# A minibinder for the COQ10 START domain-containing protein

The starting design is a 69-residue helical minibinder set against coenzyme Q-binding protein COQ10 START domain-containing protein.

Target sequence, possibly one domain of the protein: MPHVEVELPVTAPPETAWPVVLDVLGYPACMESVDSVELVEQADDTHRTTAWSVRLEGSVLRWVETEVIDHAARRFDFEQLTGDLGAFAGHWAVTPAPGGGSTVALHVDFDLGIPLLADMLNPVAADALRDSAAQMLGALEQRMLAGAEGAAR

Starting design: MKKEIKEKKEELEEKLIILYEYIQEAREEKKYSNFRNSVIYKLIVKLMIELIKEYKEVKKEEKEVKKKD

Predicted complex (target, then binder):
Amino acid sequence: MPHVEVELPVTAPPETAWPVVLDVLGYPACMESVDSVELVEQADDTHRTTAWSVRLEGSVLRWVETEVIDHAARRFDFEQLTGDLGAFAGHWAVTPAPGGGSTVALHVDFDLGIPLLADMLNPVAADALRDSAAQMLGALEQRMLAGAEGAAR
Amino acid sequence: MKKEIKEKKEELEEKLIILYEYIQEAREEKKYSNFRNSVIYKLIVKLMIELIKEYKEVKKEEKEVKKKD
Repeated sequence: MPHVEVELPVTAPPETAWPVVLDVLGYPACMESVDSVELVEQADDTHRTTAWSVRLEGSVLRWVETEVIDHAARRFDFEQLTGDLGAFAGHWAVTPAPGGGSTVALHVDFDLGIPLLADMLNPVAADALRDSAAQMLGALEQRMLAGAEGAAR
Repeated sequence: MKKEIKEKKEELEEKLIILYEYIQEAREEKKYSNFRNSVIYKLIVKLMIELIKEYKEVKKEEKEVKKKD
């Protein structure tokens, strides 16, 4: 199962960065590639199901994912329940960095659902996903900076 | 019906292979500066994603035919 991971060091401390990463319903407001994120169910503080509509290289991908949130570790794991791709799973994480900032990470494992062509298609799909993930992390950083600017006043 | 579904899957697989070969030829020959940022690359990847989505629908159709047996 091919794996993509993207990280971005940010100046925001973990207590500031984590709420921004966790607020997936806010992603469409700051990410051009994310058309919508809708809450399907929140069973409790650590179990959430969300429906996504995201553009990848101009194509719209729709899926529903289940999420397990670990607030103490500042991490949530996700897994596609249904969707346009064969399968995917991964996690978002915020970890402390030297100097008081954080590292924001996104890890994704995916399966395109075409076993005969997997070796051929996986590198192309991985490049597209990596590029999209990098843009998403950059947008979250900008959101963190906007929030920090307001707080510093 | 089963033969038609199989032929449709094979057609989609062949189209995906052709698009992949286009990307590989362009990369290896260095014909495009900043190829991954090019309009052509993005169009090809868009078409591949649409074919992958269609392939999944064909596989879903195949499962439904097997249930009727």

On the binder's first helix, Glu13, Leu16, Ile17, Tyr20 and Ile23 cover a hydrophobic patch formed by target Leu117, Met120, Leu121 and Val124. Binder Arg27 and Arg36 form salt bridges with target Asp127 and Asp131, respectively. The third helix runs along target Leu56 to Leu61 and reaches the loops around target Asp84 and Ile114.

All structures here are models, and each verdict on binding is computed rather than measured. Every trial is compared with the template, the best design up to that point.

## Trial 1: isoleucine 52 to valine, lysine 56 to arginine

These third-helix substitutions leave predicted binding about the same, and the template stands. The smaller Val52 keeps target Leu112 and Ile114 but loses Leu121, which binder Met48 picks up. Arg56 adds a hydrogen bond to the backbone of target Asp84, while binder Lys59 loses its bond to target Gly113. Gains and losses may cancel.

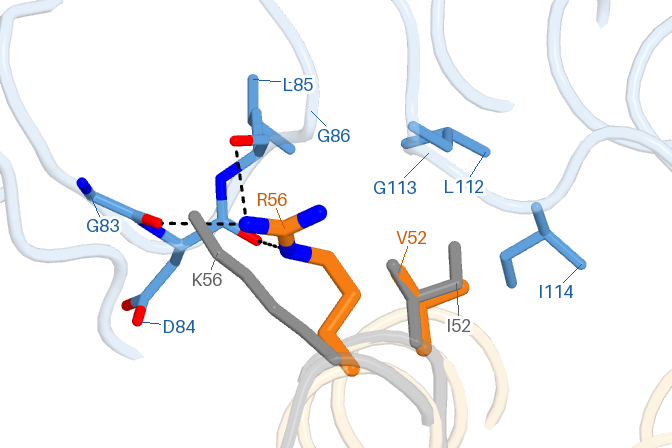
Isoleucine 52 to valine and lysine 56 to arginine, with old side chains gray, new ones orange and target residues, including Asp84, Leu112 and Ile114, blue. These views use one predicted model apiece and draw its polar contacts as dashes; the text counts only contacts that most of the models share.

## Trial 2: lysine 56 to glutamine

With glutamine at this third-helix position, the design is predicted to bind more tightly and becomes the template. Lysine hydrogen-bonds to the backbone of target Gly83 and Leu85. Glutamine stays against target Asp84 and Leu85 but bonds to the backbone of Leu112. A neutral amide, able to donate and accept hydrogen bonds, may better suit the space between these loops.

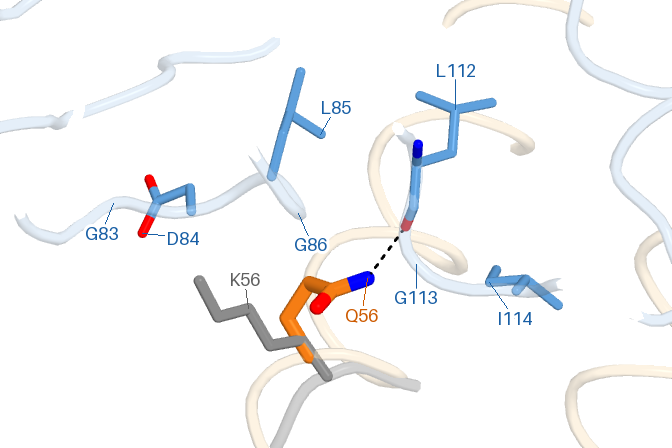
Lysine 56 to glutamine, with target Gly83 to Gly86 and Leu112 to Ile114.

## Trial 3: lysine 42 to histidine, glutamate 50 to aspartate

Predicted binding tightens with this third-helix pair, and both substitutions are carried forward. Where Lys42 only grazes target Glu57, His42 rests against it and forms a hydrogen bond. Asp50 preserves glutamate's hydrogen bond to target Ser59 with a shorter side chain. The histidine contact is a plausible cause, but neither substitution is tested alone.

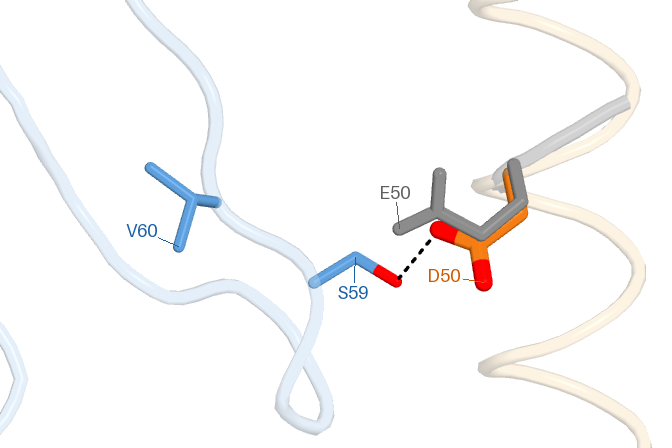
Glutamate 50 to aspartate, with target Ser59 and Val60.

## Trial 4: tyrosine 20 to methionine, glutamate 28 to lysine, isoleucine 49 to phenylalanine

The resulting design is predicted to bind more tightly and takes over as the template. On the first helix, Tyr20 meets only target Met120, whereas flexible Met20 also reaches Leu121 and Val124. Position 28 has no lasting contact either way. On the third helix, Phe49 keeps target Leu56 and Glu57, leaves Ser59 and extends to Ala125 and Ala128, whose small side chains plausibly leave room for a ring. Fuller hydrophobic coverage may outweigh losses such as the backbone hydrogen bond between binder Lys46 and target Ser59.

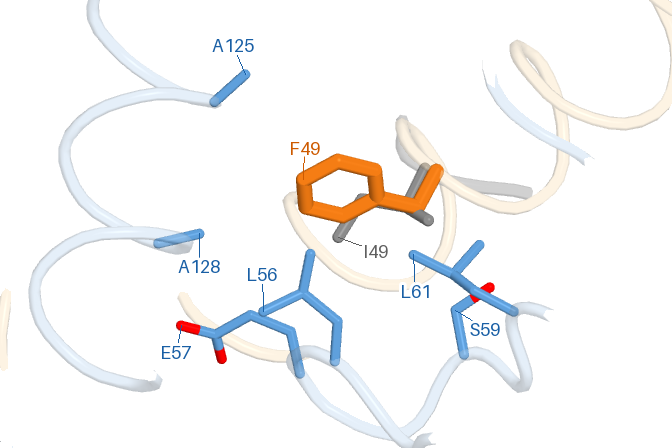
Isoleucine 49 to phenylalanine, with target Leu56, Glu57, Ala125 and Ala128.

## Trial 5: methionine 20 to tyrosine, lysine 46 to histidine, lysine 66 to glutamate

This combination is predicted to bind more weakly and is dropped. Tyr20 holds none of methionine's hydrophobic contacts. On the third helix, His46 hydrogen-bonds to target Glu57 and touches Val124, giving up lysine's contacts with Gly58 and Ser59, while position 66 stays out of the interface. Binder Arg36 also loses its salt bridge, so several losses could contribute.

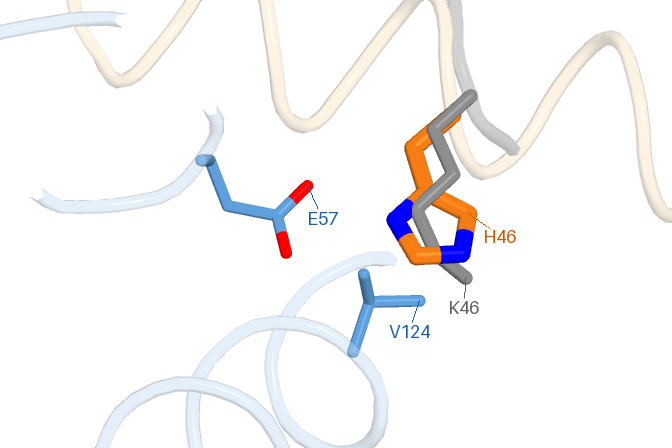
Lysine 46 to histidine near target Glu57 and Val124, with the old binder overlaid on the new pose.

## Trial 6: methionine 20 to tyrosine

Restoring tyrosine alone makes predicted binding much weaker, so Met20 stays. The ring touches target Met120 but misses Leu121 and Val124, and neighboring binder Ile23 loses target Val124. Methionine probably molds to this patch in a way that a rigid ring with a polar tip cannot.

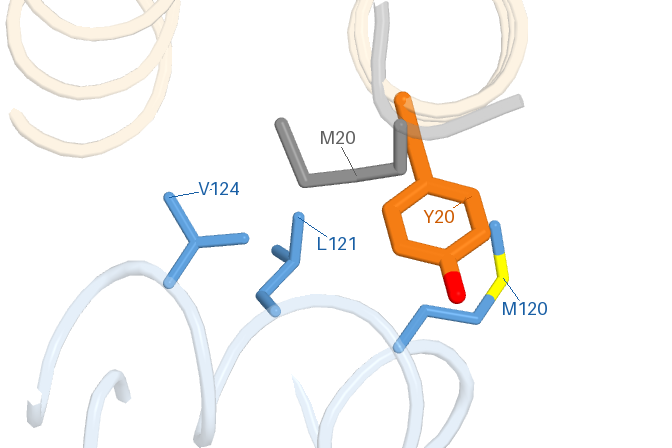
Methionine 20 to tyrosine, with target Met120, Leu121 and Val124.

## Trial 7: glutamate 7 to alanine, lysine 59 to aspartate, glutamate 64 to alanine

Predicted binding is essentially unchanged, and the template is kept. Position 7 on the first helix and position 64 on the third lie outside the interface. Asp59 loses lysine's hydrogen bond to the backbone of target Gly113, but binder Gln56 gains one there, which may compensate.

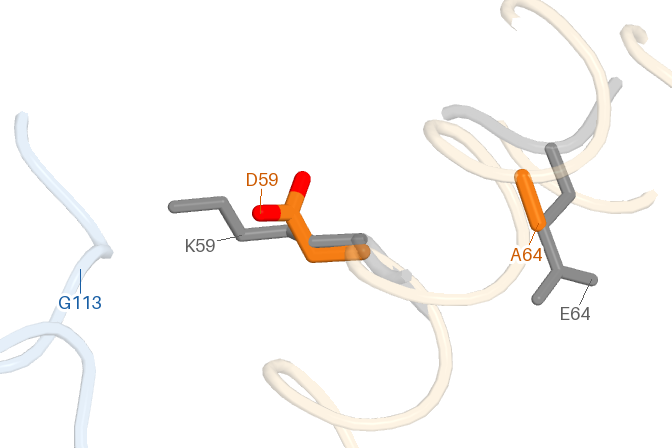
Lysine 59 to aspartate and glutamate 64 to alanine, with target Gly113.

## Trial 8: glutamate 13 to valine, lysine 46 to glutamate, phenylalanine 49 to tyrosine

The variant is predicted to bind far more weakly and is set aside. The binder sits differently, with Val13 off target Leu117 and Tyr49 making none of phenylalanine's contacts. Glu46 brings a negative charge close to target Glu57. Repulsion and the cost of burying a hydroxyl are both possible causes.

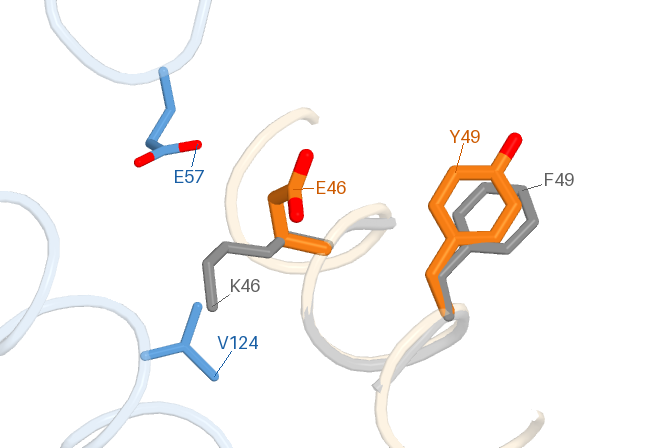
Lysine 46 to glutamate and phenylalanine 49 to tyrosine, with target Glu57 and Val124 and the old binder overlaid on the new pose.

## Trial 9: lysine 9 to methionine, isoleucine 17 to threonine, glutamate 21 to asparagine

Together, these first-helix substitutions greatly weaken predicted binding, and none is kept. Ile17 lies against target Leu117 and Met120, which the smaller, more polar threonine only brushes. Position 21 loses a faint contact with target Met120, and position 9 has no stable partner before or after. Poorer hydrophobic cover at position 17 is a likely contributor.

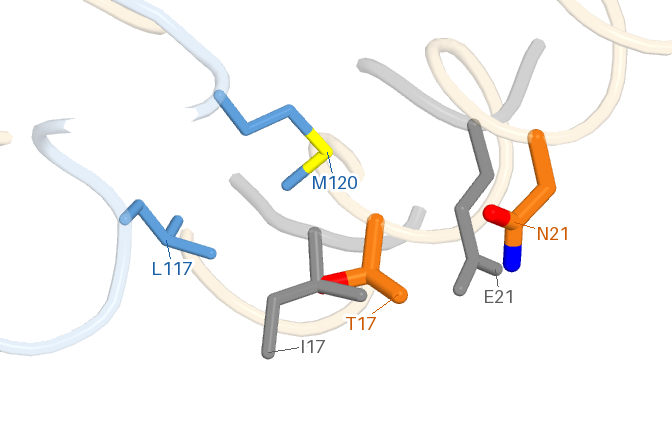
Isoleucine 17 to threonine and glutamate 21 to asparagine, with target Leu117 and Met120.

## Trial 10: lysine 46 to histidine

With histidine as its only substitution, the design is predicted to bind more weakly, so Lys46 remains. Lysine lies along target Glu57, Gly58 and Ser59. Histidine, in an altered pose, hydrogen-bonds to target Glu57 and meets Val124, which apparently does not replace the fit of the long, positively charged chain.

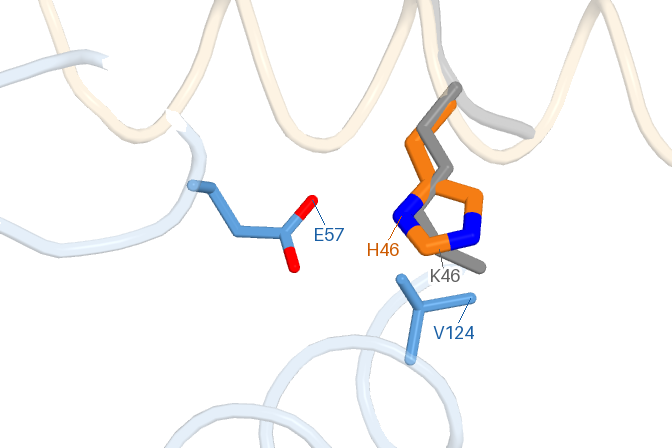
Lysine 46 to histidine, with target Glu57 and Val124 and the old binder superimposed on the new pose.

## Trial 11: glutamate 61 to lysine

This charge reversal makes no appreciable difference to predicted binding and is not adopted. Neither side chain engages the target from this spot late in the third helix, which probably explains the tolerance.

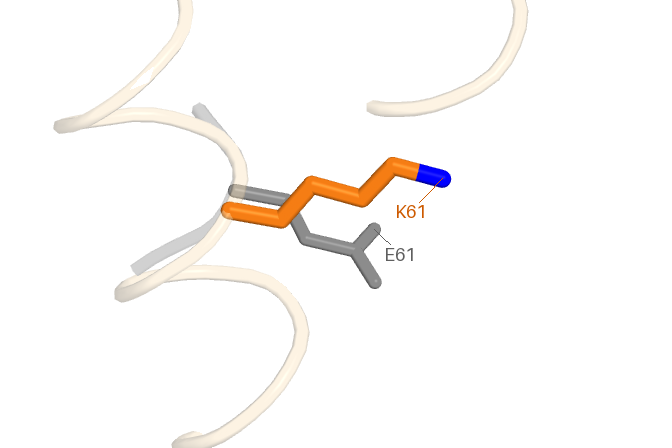
Glutamate 61 to lysine, with no target residue near enough to show.

## Trial 12: arginine 36 to asparagine

Much weaker binding is predicted for this second-helix substitution, and the template keeps arginine. Short, neutral asparagine loses the salt bridge to target Asp131 and finds no other partner. With no other contact changing, that charge pair appears to be an important anchor.

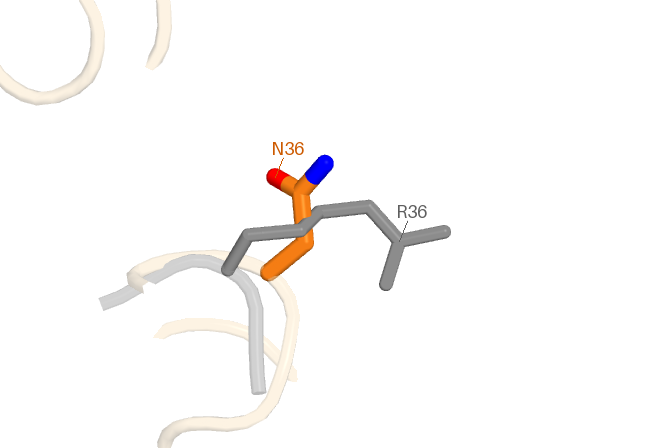
Arginine 36 to asparagine, with the old binder overlaid on the new pose and no target residue in range.

## Trial 13: glutamate 21 to asparagine

On its own, this first-helix substitution is predicted to bind about as tightly as the template, which stays. Both side chains merely skim target Met120. This strengthens the suspicion that Thr17 causes the loss in trial 9, although Met9 or a combined effect cannot be excluded.

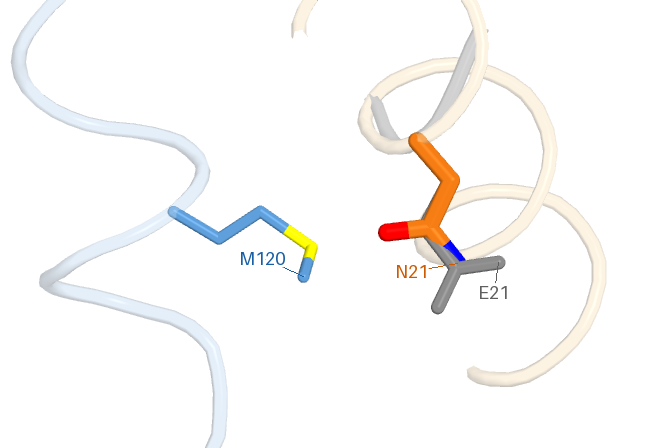
Glutamate 21 to asparagine, with target Met120.

## Trial 14: tyrosine 41 to lysine, methionine 48 to isoleucine

Predicted binding falls sharply with this third-helix pair, which is discarded. Met48 spans target Leu121, Val124 and Ala125, whereas isoleucine scarcely reaches Leu121. Lys41 loses tyrosine's light touch on target Val124, and binder Ile23 and Arg36 lose their contacts too. The shorter, branched isoleucine may fit poorly, though its effect is not isolated.

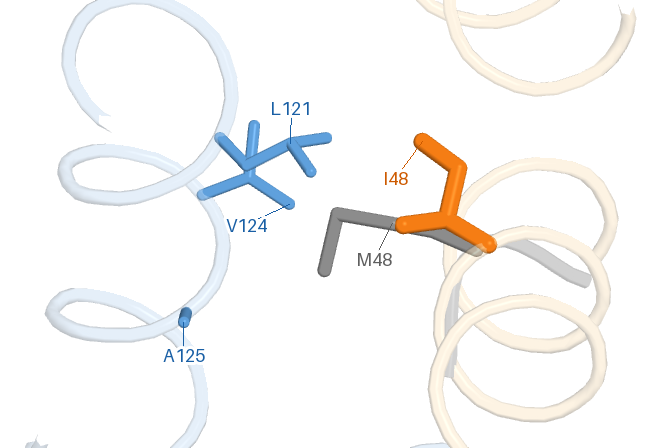
Methionine 48 to isoleucine, with target Leu121, Val124 and Ala125.

## Trial 15: glutamate 13 to methionine, phenylalanine 49 to histidine, tyrosine 55 to phenylalanine

This design is predicted to bind much more weakly and goes no further. The binder shifts, Met13 loses target Leu117, Phe55 loses target Ile114, and His49 retains none of phenylalanine's contacts. A polar ring may be ill suited to the site by target Leu56 and Ala125, but the rearrangement obscures individual effects.

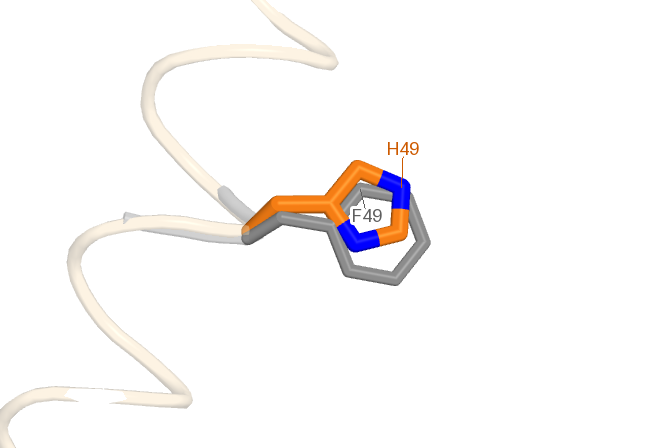
Phenylalanine 49 to histidine, with the old binder overlaid on the new pose and no target residue nearby.

## Trial 16: lysine 46 to valine, lysine 53 to arginine, tyrosine 55 to leucine

These third-helix substitutions give far weaker predicted binding, leaving the template in place. The binder docks differently, with Val46 meeting target Val124 instead of Glu57 to Ser59. Arg53 loses lysine's hydrogen bond to the backbone of target Val60 and its contacts with Leu61 and Asp84, and Leu55 loses target Ile114. Any of these could unseat the helix.

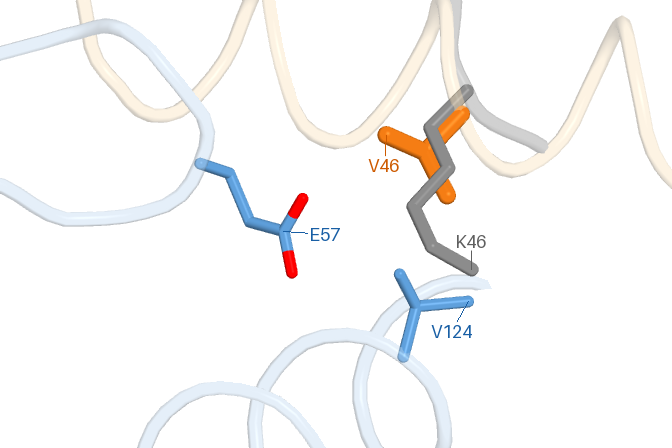
Lysine 46 to valine, with target Glu57 and Val124 and the old binder overlaid on the new pose.

## Trial 17: isoleucine 52 to leucine

The leucine variant is predicted to bind far more weakly, so Ile52 is retained. Isoleucine rests against target Leu112 from the third helix, while leucine finds no stable contact and the binder moves. Since valine is tolerated in trial 1, albeit in an earlier template and alongside another substitution, branching next to the backbone may matter more than size.

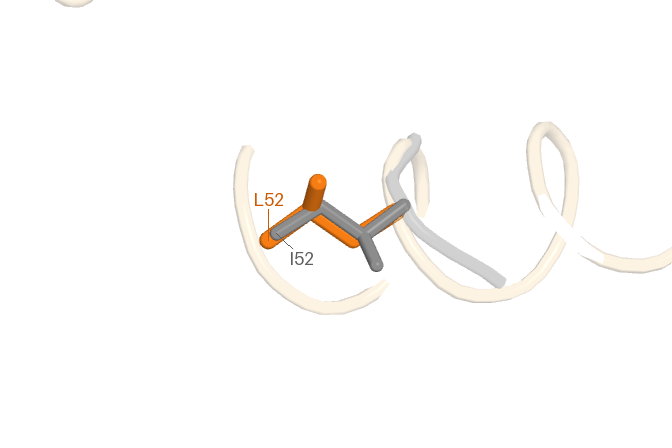
Isoleucine 52 to leucine, with the old binder superimposed on the new pose and no target residue close enough to draw.

## The final design and what the target wants

The best design is the template from trial 4, carrying Met20, Lys28, His42, Phe49, Asp50 and Gln56. It is predicted to bind far more tightly than the starting design, and its interface is modeled with confidence.

Final design: MKKEIKEKKEELEEKLIILMEYIQEARKEKKYSNFRNSVIYHLIVKLMFDLIKEYQEVKKEEKEVKKKD

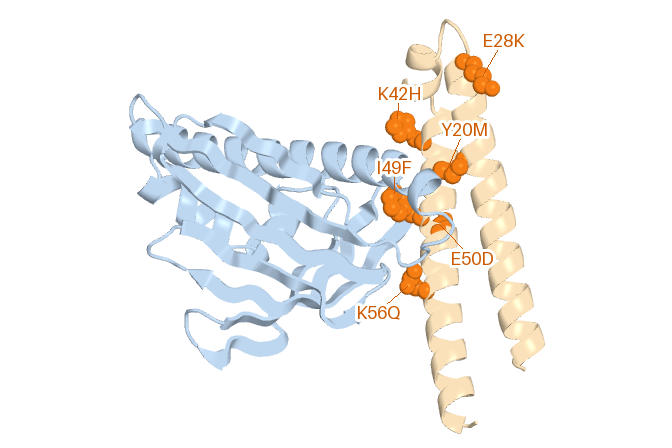
The final complex, with the target pale blue, the binder pale orange and side chains that differ from the start as orange spheres.

The predictions favor close hydrophobic cover from target Leu117 to Ala128, supplied by binder Leu16, Ile17, Met20, Ile23, Met48 and Phe49. Flexible methionine at position 20 has direct support, while the case for isoleucine at 17, methionine at 48 and a nonpolar ring at 49 rests on combined substitutions. Around that core, the models favor binder Arg36 paired with target Asp131, Lys46 beside target Glu57, and a beta-branched residue at 52 and glutamine at 56 against target Leu112. Binder His42 and Asp50 are supported only as a pair.

Binder positions 7, 21, 59, 61 and 64 appear tolerant of the changes tried. The predictions argue against tyrosine at 20, asparagine at 36, histidine at 46 and leucine at 52 and, less directly, against added polarity at 17 or 49 and a negative charge facing target Glu57.